# Minibinder mutations against a cyanobacterial metallo-beta-lactamase domain protein

The target was a metallo-beta-lactamase domain-containing protein from Cyanobacteriota.

Target sequence: MNDKIQDQSKDREGNPNHAKRLFSGTKTPGKGLTVSKEPRQVLESVYGFPPNRETLGGTAYLIVENDGNILVDCPPWTDHTKLFLKEQGGVDWFIFTHRQGISQQVRHIQEMFACQLVIQEQEAYLLPDLKVTTFREREEITPHCLLLWTPGFSPGSSCLHYQAWGGVLFTGRHILPNQHGQPLPLRTAKTFHWPRQITSVQSLLDQFTQDTLQFICPGANTGFLRGQGKIKEAYEALKKLDMDELRSVEPGL

Starting binder: MEELEEELQEELEDLVSEFEGEGPEAIEVNFDFFLEGNPAQFEALVEYVAEELIEEAGGDRARIRRIRRLRRRILRRFRRYRRRYRRRLR

Structure prediction before any mutation:
């Protein structure tokens, strides 16, 4: 299929020039963008940030733990976010689930908190001139947090498993909610390798159980969760997926 | 398509104008951009904005009904816009 090659975007105002804000034009964000949209508590130890324009509407998270605070993907880099992170005790680990979770602000975040950056090795070239820790298949961040390589959406797409609350999986764009809040892999024009993405979902089902995978915190489309911030009964929801039917899905427009 | 874009833009402006405090803005939105990437992204953002407005409304039933009406119209027009966009690709 060569739909991407035949994309007519060249005849429109270019994608980079028109992708500055999801609902806004070229105005500089300022005091007009609200600080009333604080990070939301998703679980007692987990906060979710509002959608970030710089990561194409992506959702970042903060895990607050005694072993150290873990920032998952790039949040909107506002004064409110800076204050919030300082109030939570800073950031010890800054991890990336996939390339679209990276914004231009990574250097500033590292400089402010002196956090250790962790990324799957195939995405690391996107963070030039920064000190990063890379991993191949798995990386233990803390005794309760494990990074797992789940390729498909991108070569280095990864999930973070947080061993608390019955198991919380931060899935980036590997697994997303549909409009009904149900988790599944979603094939898009940006998907690197759809068959591998499906295999990666199956691998997660093989590694976890209903007792170790209770929640999914997706890295985008969180508006479909309608204020819930997470997907409950995640293992059971993923187990219901028909992988053979998914393999035949065409990229969504 | 031009009429659908204008209608979408106006309704987005109406929706974001429902914020009493500071909120997001909807200025010269490029709807084709959302279709080239993740087609669910626009709808998810509209749902997010609507939920924030409903929370701000604090139980004001008339305001909540107005927000829900705007949300429904925006999503319906975007789906129509998406269908016409797909026909151009054929």
């Amino acid at each position: 299929m060569n739909d991407k090659i035949q994309d007519q975007s060249k005849d429109r105002e270019g994608n980079p020039n028109h992708a500055k804000r999801l609902f806004s034009g070229t105005k500089t964000p300022g005091k007009g963008l609200t600080v009333s949209k604080e990070p939301r508590q998703v679980l007692e130890s987990v906060y979710g940030f509002p959608p970030n324009r710089e990561t194409l509407g992506g959702t970042a998270y903060l895990i607050v733990e005694n072993d150290g605070n873990i920032l998952v993907d790039c949040p909107p880099w506002t004064d409110h976010t800076k204050l919030f992170l300082k109030e939570q005790g800073g950031v010890d680990w800054f991890i990336f689930t996939h390339r679209q979770g990276i914004s231009q602000q990574v250097r500033h975040i590292q400089e402010m908190f002196a956090c250790q950056l962790v990324i799957q090795e195939q995405e690391a070239y996107l963070l030039p001139d920064l000190k990063v820790t890379t991993f191949r298949e798995r990386e233990e961040i803390t005794p309760h947090c494990l990074l797992l390589w789940t390729p498909g959406f991108s070569p280095g797409s990864s999930c973070l498993h947080y061993q608390a609350w019955g198991g919380v999986l931060f899935t980036g764009r590997h697994i997303l909610p549909n409009q009904h809040g149900q988790p599944l892999p979603l094939r898009t024009a940006k998907t690197f390798h759809w068959p591998r993405q499906i295999t990666s979902v199956q691998s997660l089902l093989d590694q976890f159980t209903q007792d170790t995978l209770q929640f999914i915190c997706p890295g985008a489309n969180t508006g479909f969760l309608r204020g819930q911030g997470k997907i409950k009964e995640a293992y059971e929801a993923l187990k219901k997926l028909d992988m053979d039917e998914l393999r035949s899905v065409e990229p969504g427009l | 398509m031009e009429e659908l874009e204008e209608e979408l833009q106006e309704e987005l402006e109406d929706l974001v104008s429902e914020f009493e405090g500071e909120g997001p803005e909807a200025i010269e939105v490029n709807f084709d951009f959302f279709l080239e990437g993740n087609p669910a992204q626009f709808e998810a953002l509209v749902e997010y904005v609507a939920e924030e407005l409903i929370e701000e409304a604090g139980g004001d039933r008339a305001r909540i009904r107005r927000i829900r009406r705007l949300r429904r119209r925006i999503l319906r027009r975007f789906r129509r816009y998406r269908r016409r966009y797909r026909r151009r690709l054929r």

All structures and binding outcomes here were computed, and none was measured in an assay.

## Step 1: N38A, Q41L, L45F

The N38A, Q41L, L45F variant was predicted to bind far worse than the start, which remained the current lead. Binder L45 had rested against target L22, F23 and P51, binder Q41 had hydrogen-bonded to the backbone of target L56, and binder N38 had grazed target T188 and N221. The variant could not be placed reliably, so crowding by the larger phenylalanine was only a possible cause.

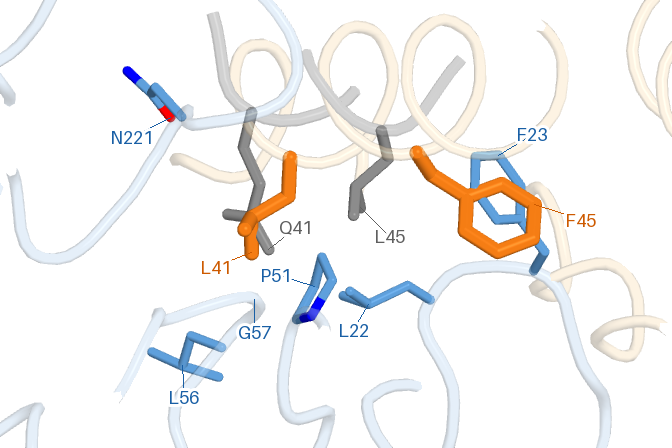
L45F and Q41L, with old side chains gray, new ones orange and target residues, including F23, P51 and L56, blue. These views use one predicted model apiece and draw its polar contacts as dashes; the text goes by what most predictions agree on, which may be fewer bonds.

## Step 2: I27Q, V49K

The short version for I27Q with V49K: likely no change in binding, so neither was kept. Loop residue 27 lost its backbone hydrogen bond to target G25, and helix 3 residue 49 left target F23, both ending up brushing target V35. In the shifted pose, new contacts from binder N38 to target T188 and binder Q41 to target R173 may have offset the losses.

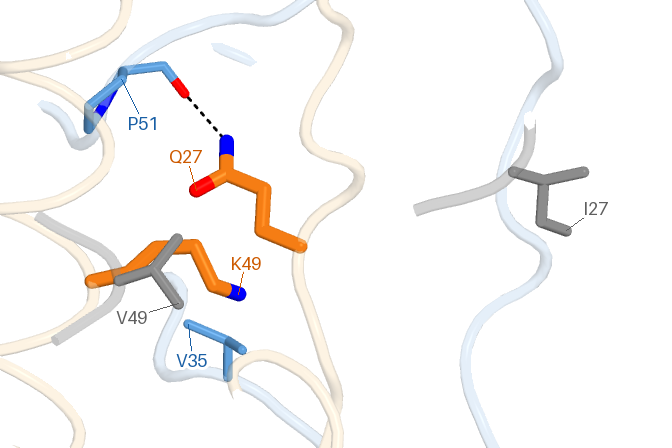
I27Q and V49K with target V35 and P51.

## Step 3: I27F, E52G

Computationally, the binder carrying I27F and E52G bound unfavorably compared with the current lead and was dropped. The phenylalanine settled against target G32 and L33 instead of G25, and several binder residues left target F23. Glycine removed a salt bridge to target K37 and may also have loosened helix 3.

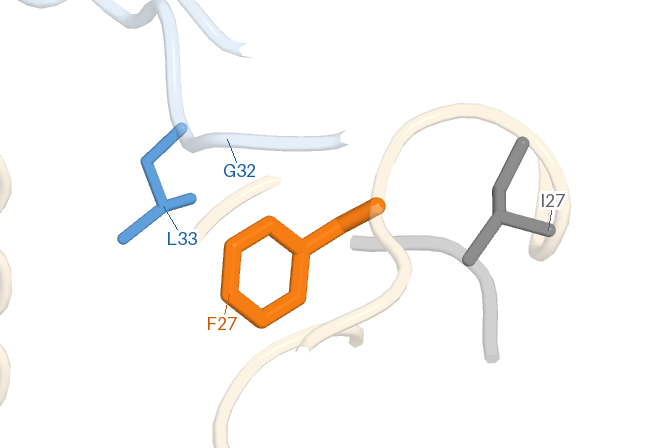
I27F with target G32 and L33.

## Step 4: N30D, E51S, L89M

On this prediction, N30D, E51S and L89M made binding stronger, and the variant became the current lead. Binder residue 30 had no lasting contact before or after, residue 51 stayed against target R226, and residue 89 lost a faint contact with target L253. The pose shifted, but the contacts did not explain the gain.

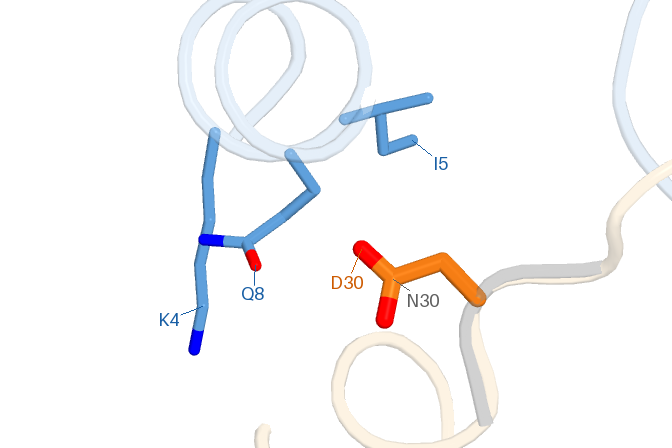
N30D with target K4, I5 and Q8.

## Step 5: A26D, E47R

In our computational screen, A26D with E47R was predicted to weaken binding greatly, and both were discarded. Binder A26 had no stable contact in the current lead, whereas E47, in helix 3, had lain against target G223 and F224 and formed a salt bridge with target R226. No dependable pose emerged, but setting arginine against arginine was a plausible cause.

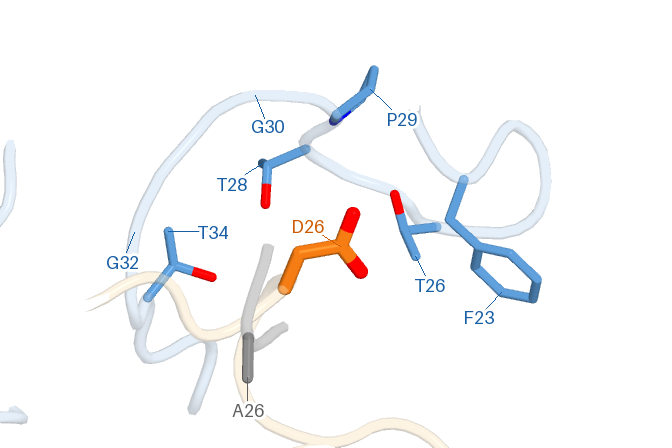
A26D with target residues including F23, T26 and T34.

## Step 6: P24V, N38Q, S51Y

P24V, N38Q and S51Y made the modelled binder bind better, and all were carried forward. In strand 1, valine nestled against target V35 and K37, where proline had only skimmed target T34 and V35. The longer glutamine made fuller contact with target T188, and the tyrosine covered target R226 and G227.

As the pose shifted, binder G23 gained a backbone hydrogen bond to target S36 and binder E28 reached target K31, though binder E52 lost its salt bridge to target K37. Valine suits strand pairing better than proline, which may have helped, but no mutation was tested alone.

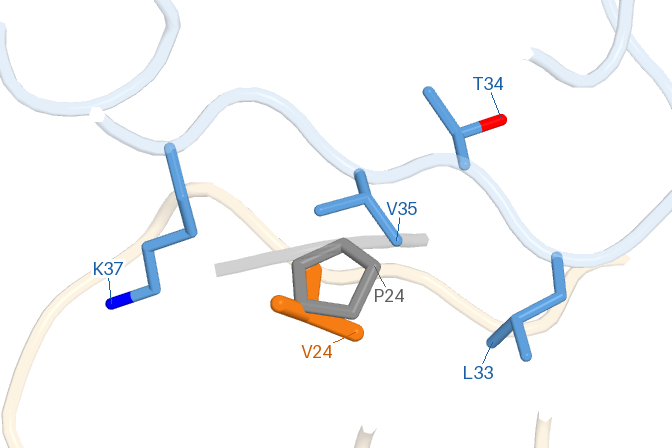
P24V with target L33, T34, V35 and K37.

## Step 7: V29Y, L35V, R79I

The V29Y, L35V, R79I variant was predicted to bind much worse and was set aside. The loop tyrosine kept valine's contact with target G32 and added a backbone hydrogen bond to target K31, but the pose moved and binder V24 left target K37. Binder residues 35 and 79 had only marginal contacts to lose. These changes did not account for so large a drop.

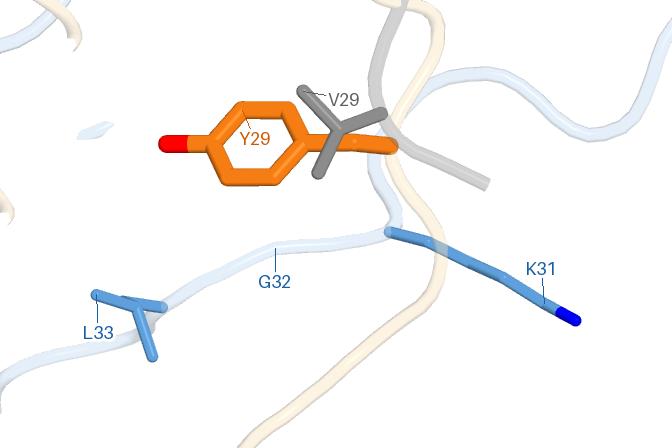
V29Y with target K31, G32 and L33.

## Step 8: E43K, R86Y

The short version for E43K with R86Y: likely far worse binding, so the current lead stood. Binder residue 43 still touched target F224, while residue 86, in helix 4, stayed against target L253 but lost the hydrogen bond to its backbone. The shifted pose also broke the salt bridge from binder E28 to target K31. Either polar loss could have contributed.

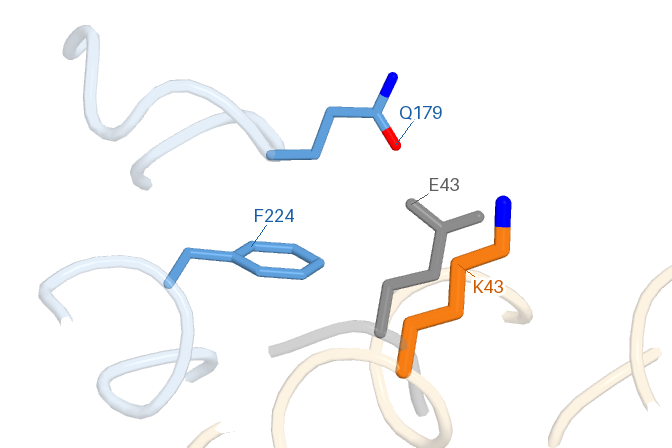
E43K with target Q179 and F224.

## Step 9: G23L, G37R, R61S

Computationally, the binder carrying G23L, G37R and R61S bound very unfavorably compared with the current lead and was not kept. It took a different pose, without the backbone hydrogen bond from residue 23 to target S36. The new arginine in helix 2 met target A189, and binder residue 61 stayed off the interface. Either glycine may have allowed a backbone shape or close approach that a large side chain prevented.

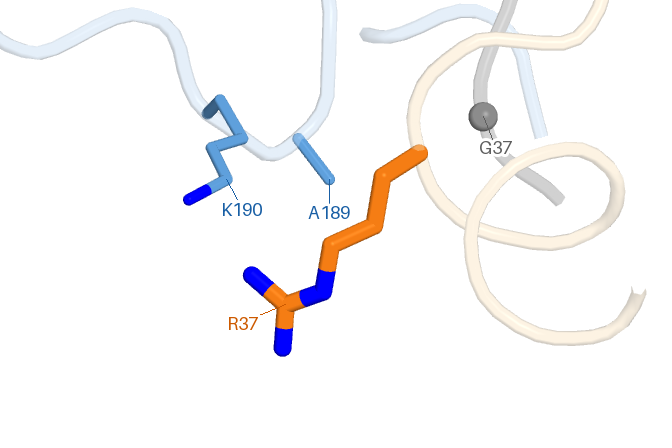
G37R with target A189 and K190.

## Step 10: E28D, Q41E

On this prediction, E28D with Q41E made binding weaker, and neither was retained. The shorter aspartate paired with target R53 in place of K31. Binder residue 41, now charged, left target L56 for a salt bridge with target R173. These pairings may have pulled the binder out of register, since binder G23 and V24 lost their hold on target S36 and V35.

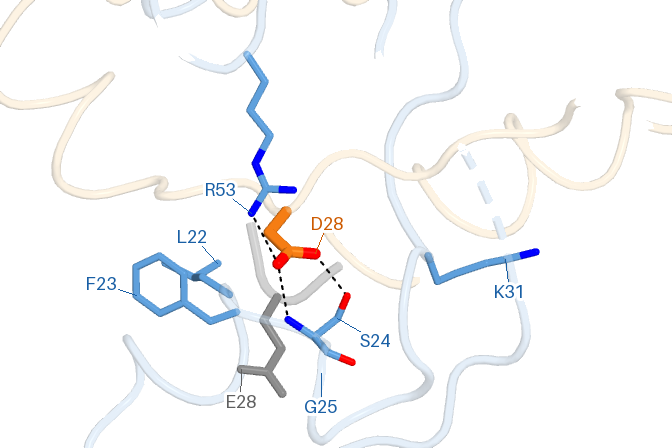
E28D with target residues including K31 and R53.

## Step 11: Q41A, E55L

In our computational screen, Q41A with E55L was predicted to strengthen binding, and this variant became the current lead. Both helix 3 mutations removed polar contacts: a hydrogen bond to the backbone of target L56 and a salt bridge to target R40, respectively. However, binder F34 and Q38 now closed against target L56, suggesting that the small alanine made room for its neighbors.

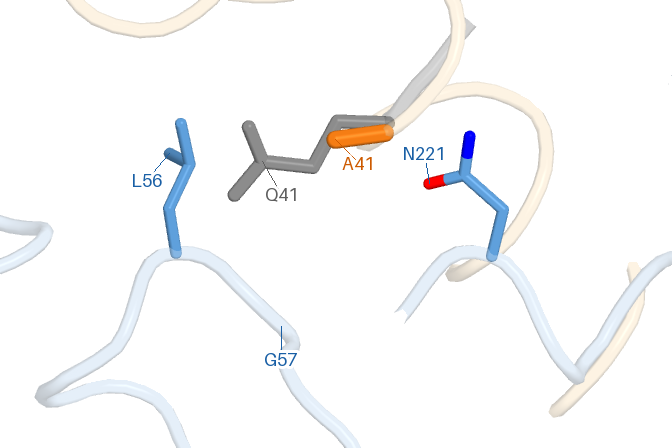
Q41A with target L56, G57 and N221.

## Step 12: E25D, I27V, E28H

E25D, I27V and E28H made the modelled binder bind worse and were dropped. Binder residues 25 and 27 kept their backbone hydrogen bonds to target T34 and G32. The mostly neutral histidine could not replace glutamate's salt bridge to target K31, a probable cost, although binder Q38 also lost a hydrogen bond to target Q100.

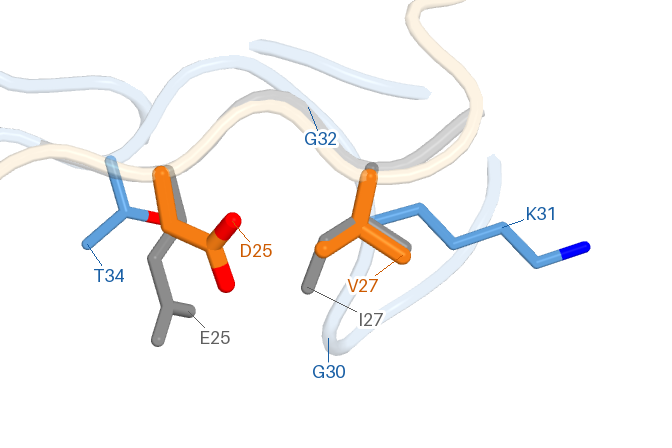
I27V and E25D with target G30, K31, G32 and T34.

## Step 13: E25F, V29I, L35F

The E25F, V29I, L35F variant was predicted to bind far worse, leaving the current lead in place. Binder residue 25 traded its backbone hydrogen bond to target T34 for contact with target V35 and K37. Isoleucine formed a backbone bond to target K31, and binder residue 35 still only grazed target L253. The strand pairing appeared to slip, as the hydrogen bond to target S36 and salt bridge to target K31 also disappeared.

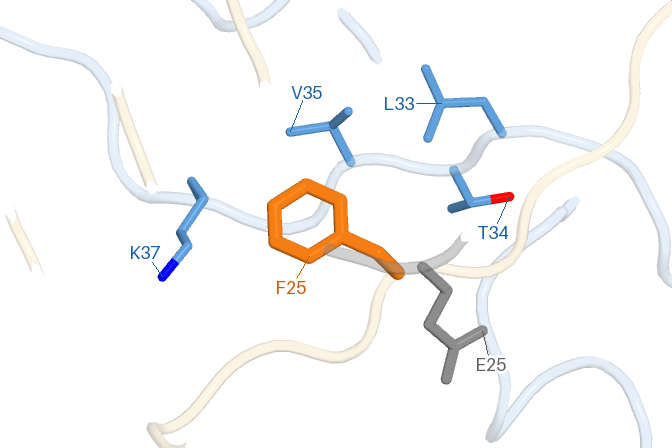
E25F with target L33, T34, V35 and K37.

## Step 14: F34I, Y48H, Y51E

The short version for F34I, Y48H and Y51E: likely much worse binding, so none was kept. Binder F34 had covered target L56, binder Y48 target V35 and P51, and binder Y51 target R226 and G227. Smaller or more polar replacements probably sacrificed that aromatic packing, though there was no trustworthy pose to confirm it.

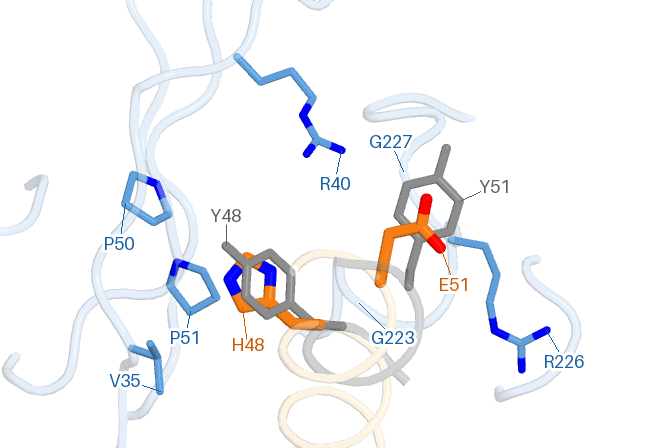
Y48H and Y51E with target residues including V35, P51 and R226.

## Step 15: G23S, V29A, A41K

Computationally, the binder carrying G23S, V29A and A41K bound far less favorably than the current lead and was discarded. Binder G23 had paired with target S36, binder V29 had rested on target G32, and binder A41 had sat lightly by target L56 and N221. Lysine may have crowded that space, or serine strained the loop, but the complex could not be modelled with confidence.

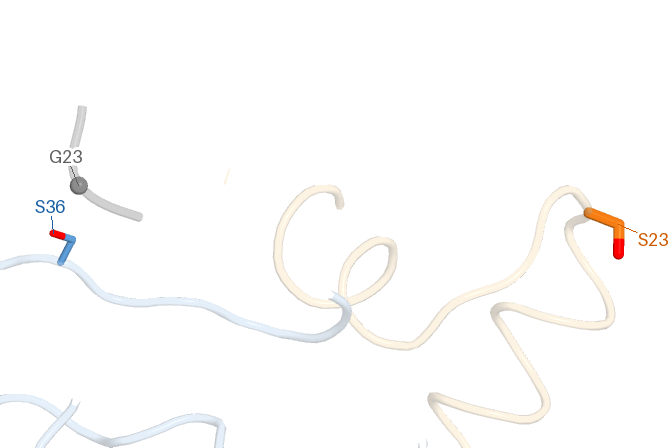
G23S with target S36.

## Final design

The best design came from step 11 and carried P24V, N30D, N38Q, Q41A, E51Y, E55L and L89M relative to the start. It was predicted to bind far better than the start, with a confidently modelled interface.

Final binder: MEELEEELQEELEDLVSEFEGEGVEAIEVDFDFFLEGQPAAFEALVEYVAYELILEAGGDRARIRRIRRLRRRILRRFRRYRRRYRRRMR

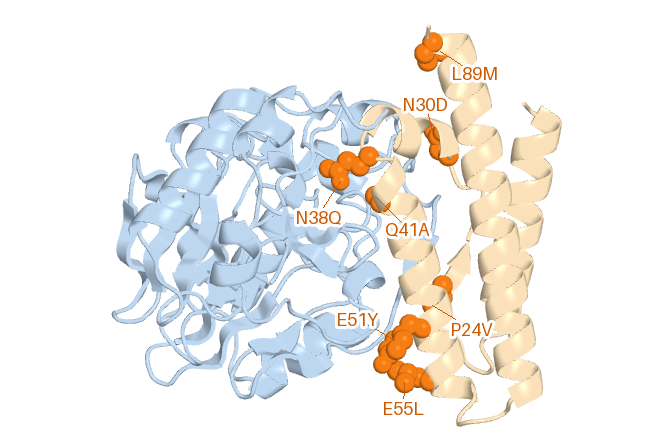
The final complex, with the target pale blue, the binder pale orange and side chains that differ from the start as orange spheres.

## What the predictions favored

The predictions favored backbone pairing of binder residues 23, 25 and 27 with target S36, T34 and G32. This stretch did best with glycine at 23, valines at 24 and 29, and a glutamate at 28 reaching target K31.

In the helices, they favored aromatic side chains at binder 34, 48 and 51, against target L56, P51 and R226 respectively, with a small residue at 41 and glutamine at nearby loop position 38. The best design also kept an acid at 47 for target R226, binder A40, E43 and A44 around target F224, and an arginine at 86 for the backbone of target L253.

Because mutations came in groups, individual preferences remained inferences. The predictions argued against reversing the charge at binder 43 or 47, replacing glycine at 23 or 37, putting a charge at 41, shrinking the aromatics, or accepting new contacts at the expense of the strand pairing.